# Nanobody variants against a DksA/TraR zinc finger protein

The binder covered a loop-rich, largely acidic surface on a DksA/TraR C4-type zinc finger domain-containing protein from Candidatus Moranbacteria. All structures and binding outcomes here were computed, not measured.

Target: MTPAVRKQVSEGIQRQLRAAEAKAKDDFTLILIRTRVRSAEKRVADETFGKCTIDNKTINLGVLQKDPSQPYCEECERRIAKIHKWLLKKLSESRKELDGITATTRSILKNDSAKTIGKEGDIVLPDVDVPNIRSGRLKQEIRQMEESLISMAKGEYDGACESCEEPIPEGRLKIFPGTKKCTTCAGGTKKERD

Starting nanobody: DVQLVESGGGLVQPGGSLRLSCAASGRTFTDYDYGWFRQAPGKAREFVVAIRFSGITLDAVSLEGRFTISRDNAKNTVYLQINSLRPEDTAVYYCASVRGGGGRRVKNPDAYDYWGQGTLVTVSS

Predicted starting complex, target first:
């Protein structure tokens, strides 16, 4: 890449960053935007810009003119765009569910009349304990989806299994978009991995 | 047509650190995936870490992050940093490469087309 072309690409990336930052509505979106741009600038510096980060195919020039931070070729982008959409939808749903559990727990703890005055055999199921266990699982799932989105912004993730590196089936990703393992590897025991 | 030459092996004390180098010759260094493997006496060759052509790194979970791969594109060199060395890390360490983008199985030694001759790391017991 000539110095003149490098300068044009870097300027295009910075214009894209400024435009996207002006529209960002939350801190996580801003993290994704900045991550994507930083990764693209690294590809310029490393002389790897313009190649798909998954399959090393040349990215169409027209695509890069409109989206200079694009890390994926058109073929890879078709799969990635589906996974990205499922991640965003499920992340939004999980955040809303977590907020609801948090609000319910606060309401329970403030309401003295909600504390159990039940019969002896009516063991106080720890209503607060059940929401706290569910919220712990939701927080973990949210972190996994956020990590997948960050990795995807870097050009590092297209839905491959972290264990065997084969594509996770799209049907599995549609239901569990934060999963890191294919069905086979998720079904294996820890013993089988040792 | 890629040639790989490892260096930096030797005798080290437990708890020490060591940096291995893999000098790559041939065409277009940045188009290749690079992996480090090791083979202890009487054992199968084992995946340690890899760096994909894109800069993405992968490591063996069982090694608990003690092994870090990096590369210097200007020097056509891949590095393996080994920290907190243990006697069970004693092995011949091999650098391997394959043209990137053709597959994702960088943890599998069968995915690699080119291998160095290896460098011996001995951790005293």
């Amino acid at each position: 890449m000539t110095p003149a072309v490098r300068k044009q690409v870097s300027e295009g990336i910075q214009r894209q960053l400024r435009a996207a930052e002006a529209k960002a509505k939350d801190d996580f979106t801003l993290i994704l935007i900045r991550t994507r741009v930083r990764s693209a600038e690294k590809r310029v510096a490393d002389e790897t810009f313009g190649k798909c980060t998954i399959d090393n195919k040349t990215i169409n020039l027209g695509v890069l003119q409109k989206d200079p931070s694009q890390p994926y070729c058109e073929e890879c982008e078709r799969r990635i765009a589906k996974i990205h959409k499922w991640l965003l939808k499920k992340l939004s749903e999980s955040r809303k569910e977590l907020d609801g559990i948090t609000a319910t727990t606060r309401s329970i703890l403030k309401n003295d009349s909600a504390k159990t005055i039940g019969k002896e055999g009516d063991i106080v199921l720890p209503d607060v304990d059940v929401p706290n266990i569910r919220s712990g699982r939701l927080k973990q799932e949210i972190r996994q989806m956020e990590e997948s989105l960050i990795s995807m912004a870097k050009g590092e993730y297209d839905g491959a299994c972290e264990s065997c590196e084969e594509p996770i089936p799209e049907g599995r990703l549609k239901i569990f978009p934060g999963t890191k393992k294919c069905t086979t590897c998720a079904g294996g025991t820890k013993k089988e991995r040792d | 047509d890629v040639q790989l030459v490892e260096s930096g092996g030797g005798l080290v004390q437990p708890g020490g650190s060591l940096r291995l180098s893999c000098a790559a010759s041939g065409r277009t260094f940045t188009d290749y995936d690079y992996g480090w493997f090791r083979q202890a006496p009487g054992k199968a060759r084992e995946f340690v870490v890899a760096i994909r052509f894109s800069g993405i790194t992968l490591d063996a979970v069982s090694l608990e992050g003690r092994f870090t791969i990096s590369r210097d594109n200007a020097k056509n060199t891949v590095y393996l940093q080994i920290n907190s060395l243990r006697p069970e890390d004693t092995a011949v360490y091999y650098c391997a490469s394959v043209r990137g983008g053709g597959g994702r199985r960088v943890k599998n030694p069968d995915a690699y087309d080119y291998w160095g001759q290896g460098t011996l790391v001995t951790v005293s017991s």

Numbering is sequential along each chain and follows no antibody scheme. Replacements were always in the binder, each variant being built on the best design so far.

## 1. F53N and V106R

Phe53 in CDR2 lay against target Thr53, Ile54 and Asn56, while Val106 in CDR3 made a backbone hydrogen bond to target Glu165. The variant was predicted to bind less tightly than the starting design. It had no reliable pose, perhaps because asparagine could not replace the ring's packing.

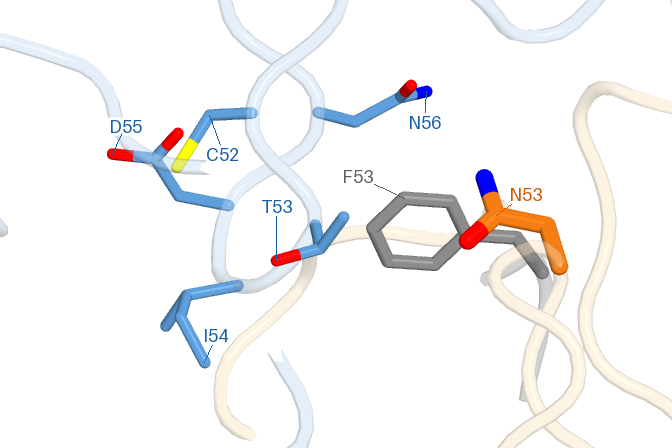
F53N overlaid on the earlier pose near target Thr53, Ile54 and Asn56, with the old side chain gray, the new orange and target residues blue. These views use one predicted model apiece and draw its polar contacts as dashes; some don't hold up in repeat predictions, and the text doesn't count them.

## 2. Y34M, S54A and A111D

Ser54 in CDR2 rested on target Thr53; Tyr34 (CDR1) and Ala111 (CDR3) had no persistent contacts. Predicted affinity improved, and all three replacements were kept. Ala54 still met Thr53, suggesting the hydroxyl was dispensable, and binder Arg105 gained packing against target Glu165. Met34 and Asp111 made no stable contact, so the cause remained unclear.

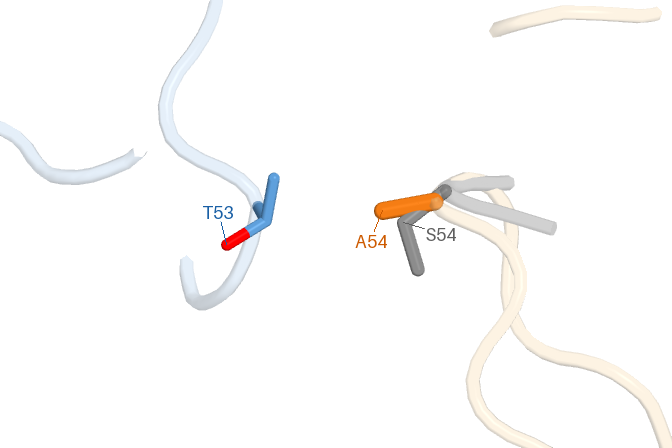
S54A beside target Thr53.

## 3. D31S and K107N

Asp31 in CDR1 formed a salt bridge with target Lys51 and a hydrogen bond with Asn56. Lys107 in CDR3 hydrogen-bonded to the target's Glu162 backbone and held Glu165 through packing and its own backbone. In the model, the pair strongly disfavored complex formation. No dependable pose emerged; losing two charges that complemented the target was a plausible cause.

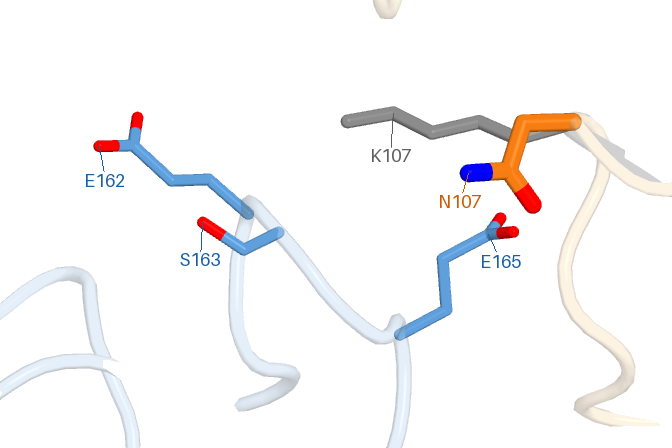
K107N overlaid on the earlier pose near target Glu162, Ser163 and Glu165.

## 4. D31T, G55L and G100T

Asp31 engaged target Lys51 and Asn56, Gly100 (CDR3) grazed Asn56, and Gly55 (CDR2) had no regular partner. Predicted engagement waned sharply, leaving the pose uncertain. The missing carboxylate could have been responsible, as could side chains that restricted the flexible glycine positions.

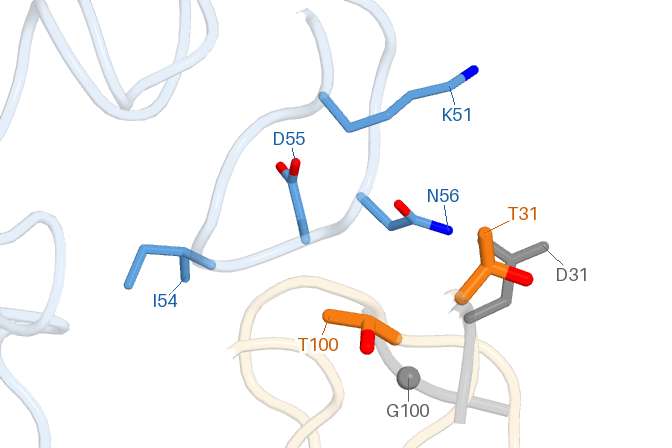
D31T and G100T near target Lys51, Ile54, Asp55 and Asn56.

## 5. G55S and R105Q

Gly55 lacked a lasting contact, and Arg105 in CDR3 lay against target Glu165. The predictions suggested much weaker binding than for the best design so far, with no trustworthy pose. Glutamine removed a positive charge beside target glutamates, though Ser55 may also have contributed.

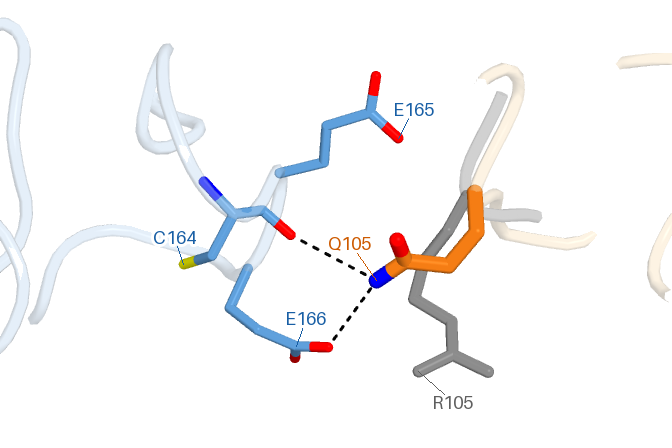
R105Q near target Cys164, Glu165 and Glu166.

## 6. F53W and V106I

Phe53 covered target Cys52, Thr53, Ile54 and Asn56, and the Val106 backbone bonded to Glu165. The model expected binding to fall steeply and could not place the binder reliably. Both replacements added hydrophobic bulk, possibly more than these sites could accommodate.

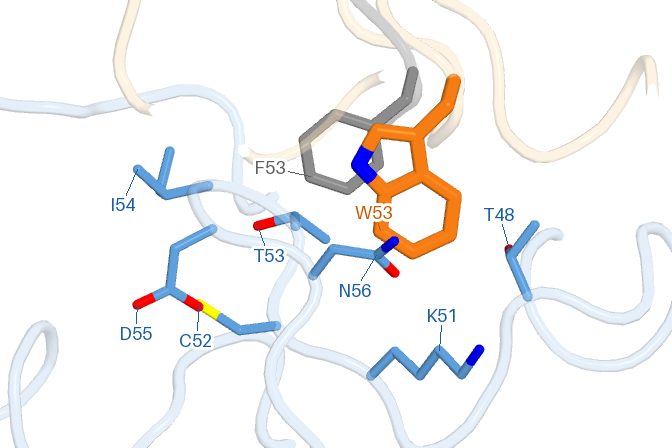
F53W near target Cys52, Thr53, Ile54 and Asn56.

## 7. F53I and I56V

Phe53 occupied the same patch, and Ile56 in CDR2 leaned on target Glu156. This binder was predicted to engage far less tightly than the best design so far. Its pose was unresolved, and the two smaller side chains may have left gaps in the packing.

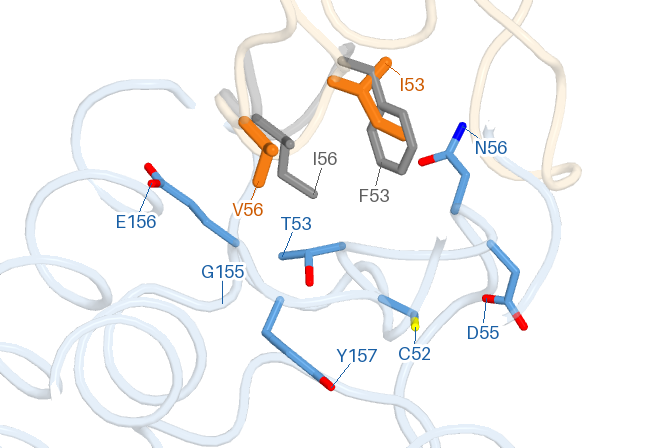
F53I and I56V overlaid on the earlier pose near target Thr53, Asn56 and Glu156.

## 8. R104K

Arg104 in CDR3 had formed a salt bridge with target Asp158 in the starting design but had no steady partner by this stage. Computed affinity improved, and R104K was carried forward. Lys104 kept the positive charge and only brushed target Glu165, too little contact to explain the gain.

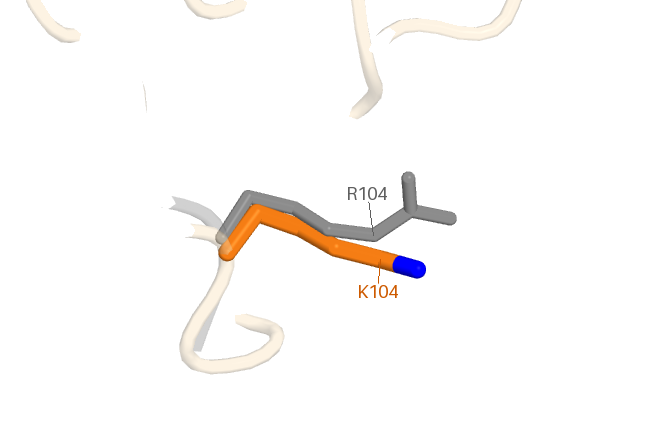
R104K, with no target residue close enough to be drawn.

## 9. D31I, R52K and G101H

Asp31 hydrogen-bonded to target Asn56, Arg52 (CDR2) formed a salt bridge with Glu165, and Gly101 (CDR3) skimmed Ile54, Asp55 and Asn56. Together the replacements were predicted to hinder complex formation severely, and no credible pose remained. A lost hydrogen bond, lysine's shorter reach and histidine's bulk were all possible causes.

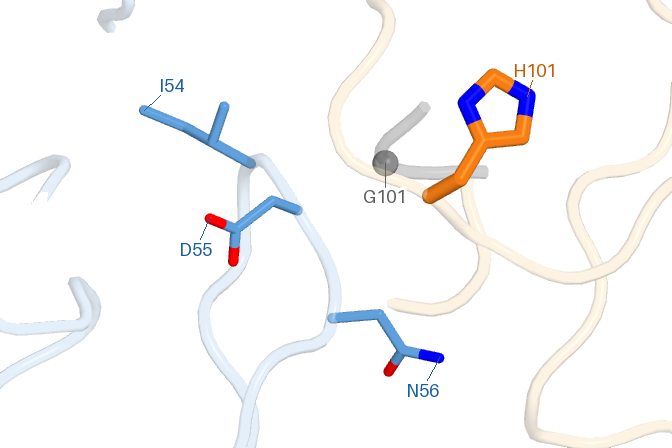
G101H near target Ile54, Asp55 and Asn56.

## 10. I56R and N108L

Ile56 sat against target Glu156, while Asn108 in CDR3 had no consistent contact. Modelled engagement intensified greatly, and both replacements were kept. Arg56 preserved the Glu156 packing and added a salt bridge to target Asp158; Leu108 found no partner. Arginine's long stem and charged tip probably suited this acidic patch, although I56R was never tested alone.

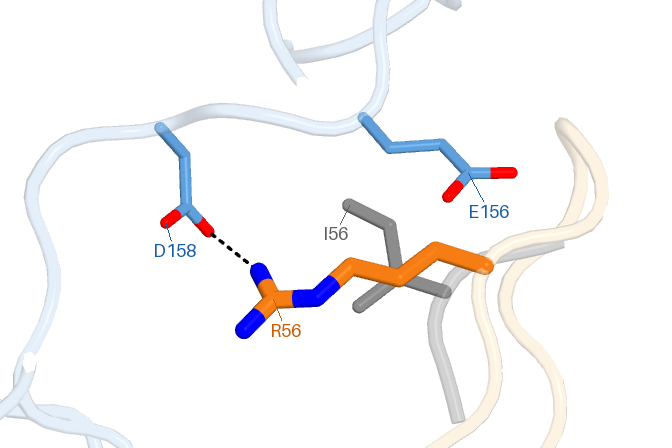
I56R beside target Glu156 and Asp158.

## 11. R52T

Arg52 formed a salt bridge with target Glu165. Taken alone, R52T was predicted to bind far less tightly than the best design so far. Short, neutral Thr52 held no stable contact, pointing to the salt bridge as a main anchor.

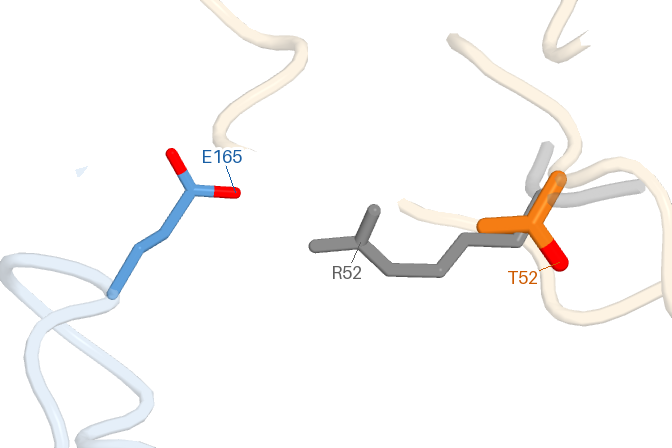
R52T near target Glu165.

## 12. A54T, G100T and K107Y

Ala54 rested on target Thr53, and Gly100 grazed Asn56. Lys107 bonded to the target's Glu162 and Ser163 backbones, held Glu165 and formed a salt bridge with Asp194. Binding was expected to drop heavily, and the pose became unreliable. Tyrosine could not supply lysine's charged tip, a likely cost, but either threonine may also have interfered.

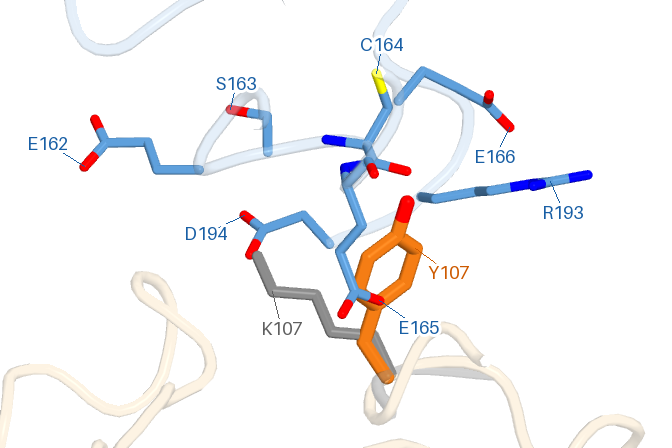
K107Y overlaid on the earlier pose near target Glu162, Ser163, Glu165 and Asp194.

## 13. L58I and G101T

Leu58 in CDR2 lay against target Glu165, and Gly101 lightly touched Ile54, Asp55 and Asn56. The variant was modelled as binding less tightly than the best design so far. Ile58 lost the Glu165 contact, perhaps because it branches nearer the backbone, and Thr101 brushed only Ile54 and Asp55.

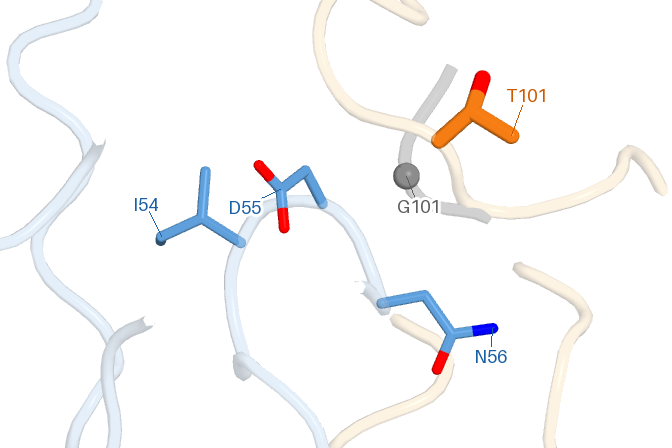
G101T near target Ile54, Asp55 and Asn56.

## 14. K104L and L108K

Lys104 just reached target Glu165, and Leu108 had no steady partner. Predicted affinity worsened. Leu104 settled against target Asp158, while Lys108 made no lasting contact. Binder Phe53 gained packing on target Cys52, but Arg52 switched its salt bridge from Glu165 to Asp158, which may have been a poor exchange.

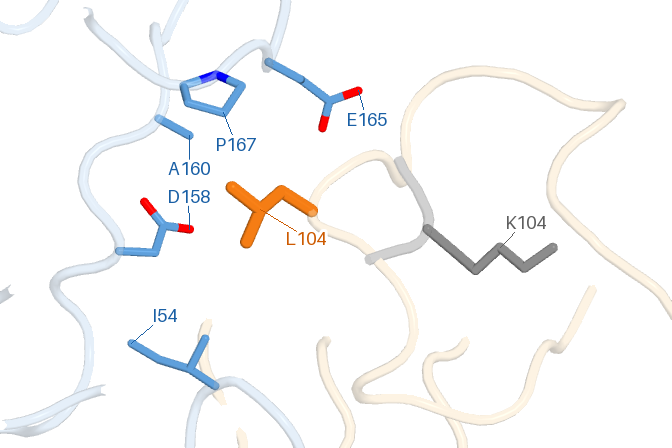
K104L near target Asp158 and Glu165, with the old binder overlaid on the new pose.

## 15. G55V and L108M

Gly55 now grazed target Glu156, and Leu108 had no regular contact. The pair seemed, in the model, to disfavor complex formation strongly. Val55 brushed target Asp46 instead, and Met108 found no partner. These contacts explained little, though valine may have strained the CDR2 loop.

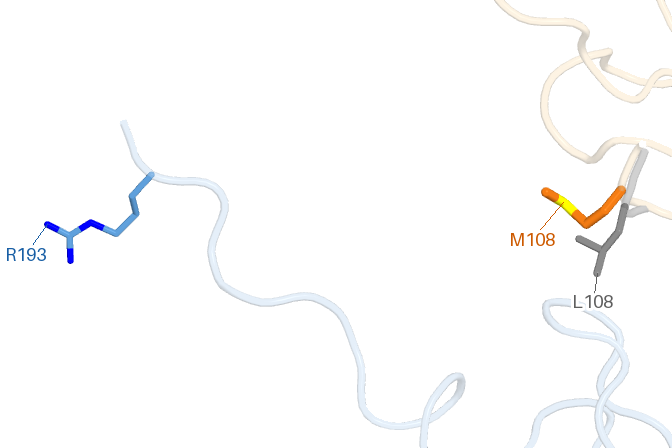
L108M near target Arg193.

## 16. A54N and G55R

Ala54 lay on target Thr53, and Gly55 skimmed Glu156. Predicted engagement waned. Asn54 kept the packing and hydrogen-bonded to the target's Thr53 and Gly155 backbones, while Arg55 lay against Lys42 and formed a salt bridge with Asp46. However, binder framework residue Asn73 lost its hydrogen bond to the Asp46 backbone. The added contacts may have come at the expense of fit.

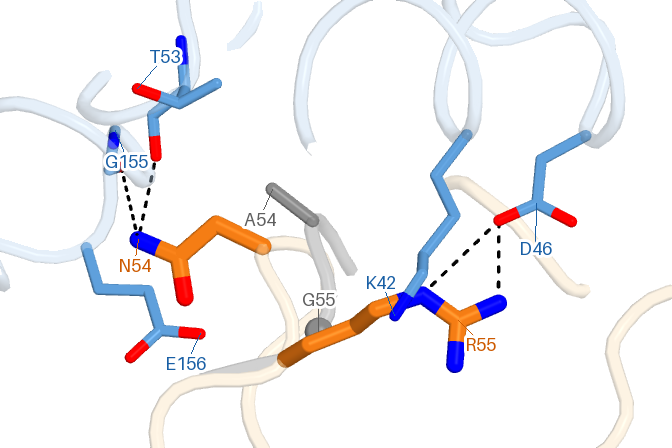
A54N and G55R near target Lys42, Asp46, Thr53, Gly155 and Glu156.

## 17. V106T

Val106 hydrogen-bonded to target Glu165 through its backbone. V106T was predicted to bind about as tightly as the best design so far and was not adopted. Similarly shaped Thr106 kept that bond and added another to Glu165, whose benefit may have been offset by giving up bonds to water.

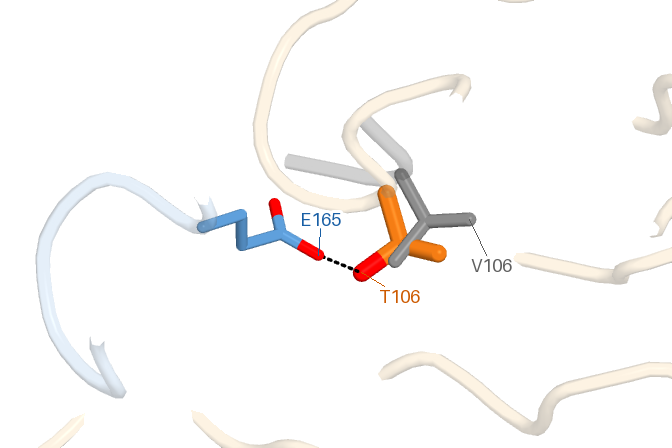
V106T beside target Glu165.

## The final design

Variant 10 was the best overall, carrying Y34M, S54A, I56R, R104K, N108L and A111D. It had a confidently modelled interface and far stronger predicted binding than the starting design.

Final sequence: DVQLVESGGGLVQPGGSLRLSCAASGRTFTDYDMGWFRQAPGKAREFVVAIRFAGRTLDAVSLEGRFTISRDNAKNTVYLQINSLRPEDTAVYYCASVRGGGGKRVKLPDDYDYWGQGTLVTVSS

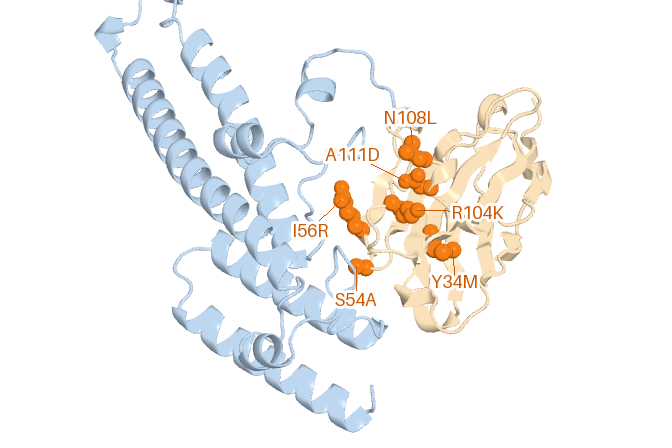
The final complex, with the target pale blue, the binder pale orange and side chains differing from the start as orange spheres.

## What the target wants from a binder

The predictions favored long, positive side chains against the target's acidic loops: binder Arg52 at Glu165, Arg56 at Glu156 and Asp158, Arg105 at Glu165 and Glu166, and Lys107 at Asp194 and the Glu162 and Ser163 backbones. Only Arg52 among these was tested alone. At binder position 104, lysine was preferred to arginine.

Target Glu165 was the hub, also meeting binder Leu58 and the backbones of residues 106 and 107; valine and threonine served about equally at 106. On the neighboring target loop, the predictions favored binder Phe53 across Thr53, Ile54 and Asn56, a small Ala54 on Thr53, and Asp31 bonded to Asn56.

They argued against neutralizing the charged anchors, resizing binder Phe53, or adding side chains at binder Gly55, Gly100 and Gly101. Every such variant was predicted to bind more weakly, although nearly all combined several replacements, leaving individual effects uncertain.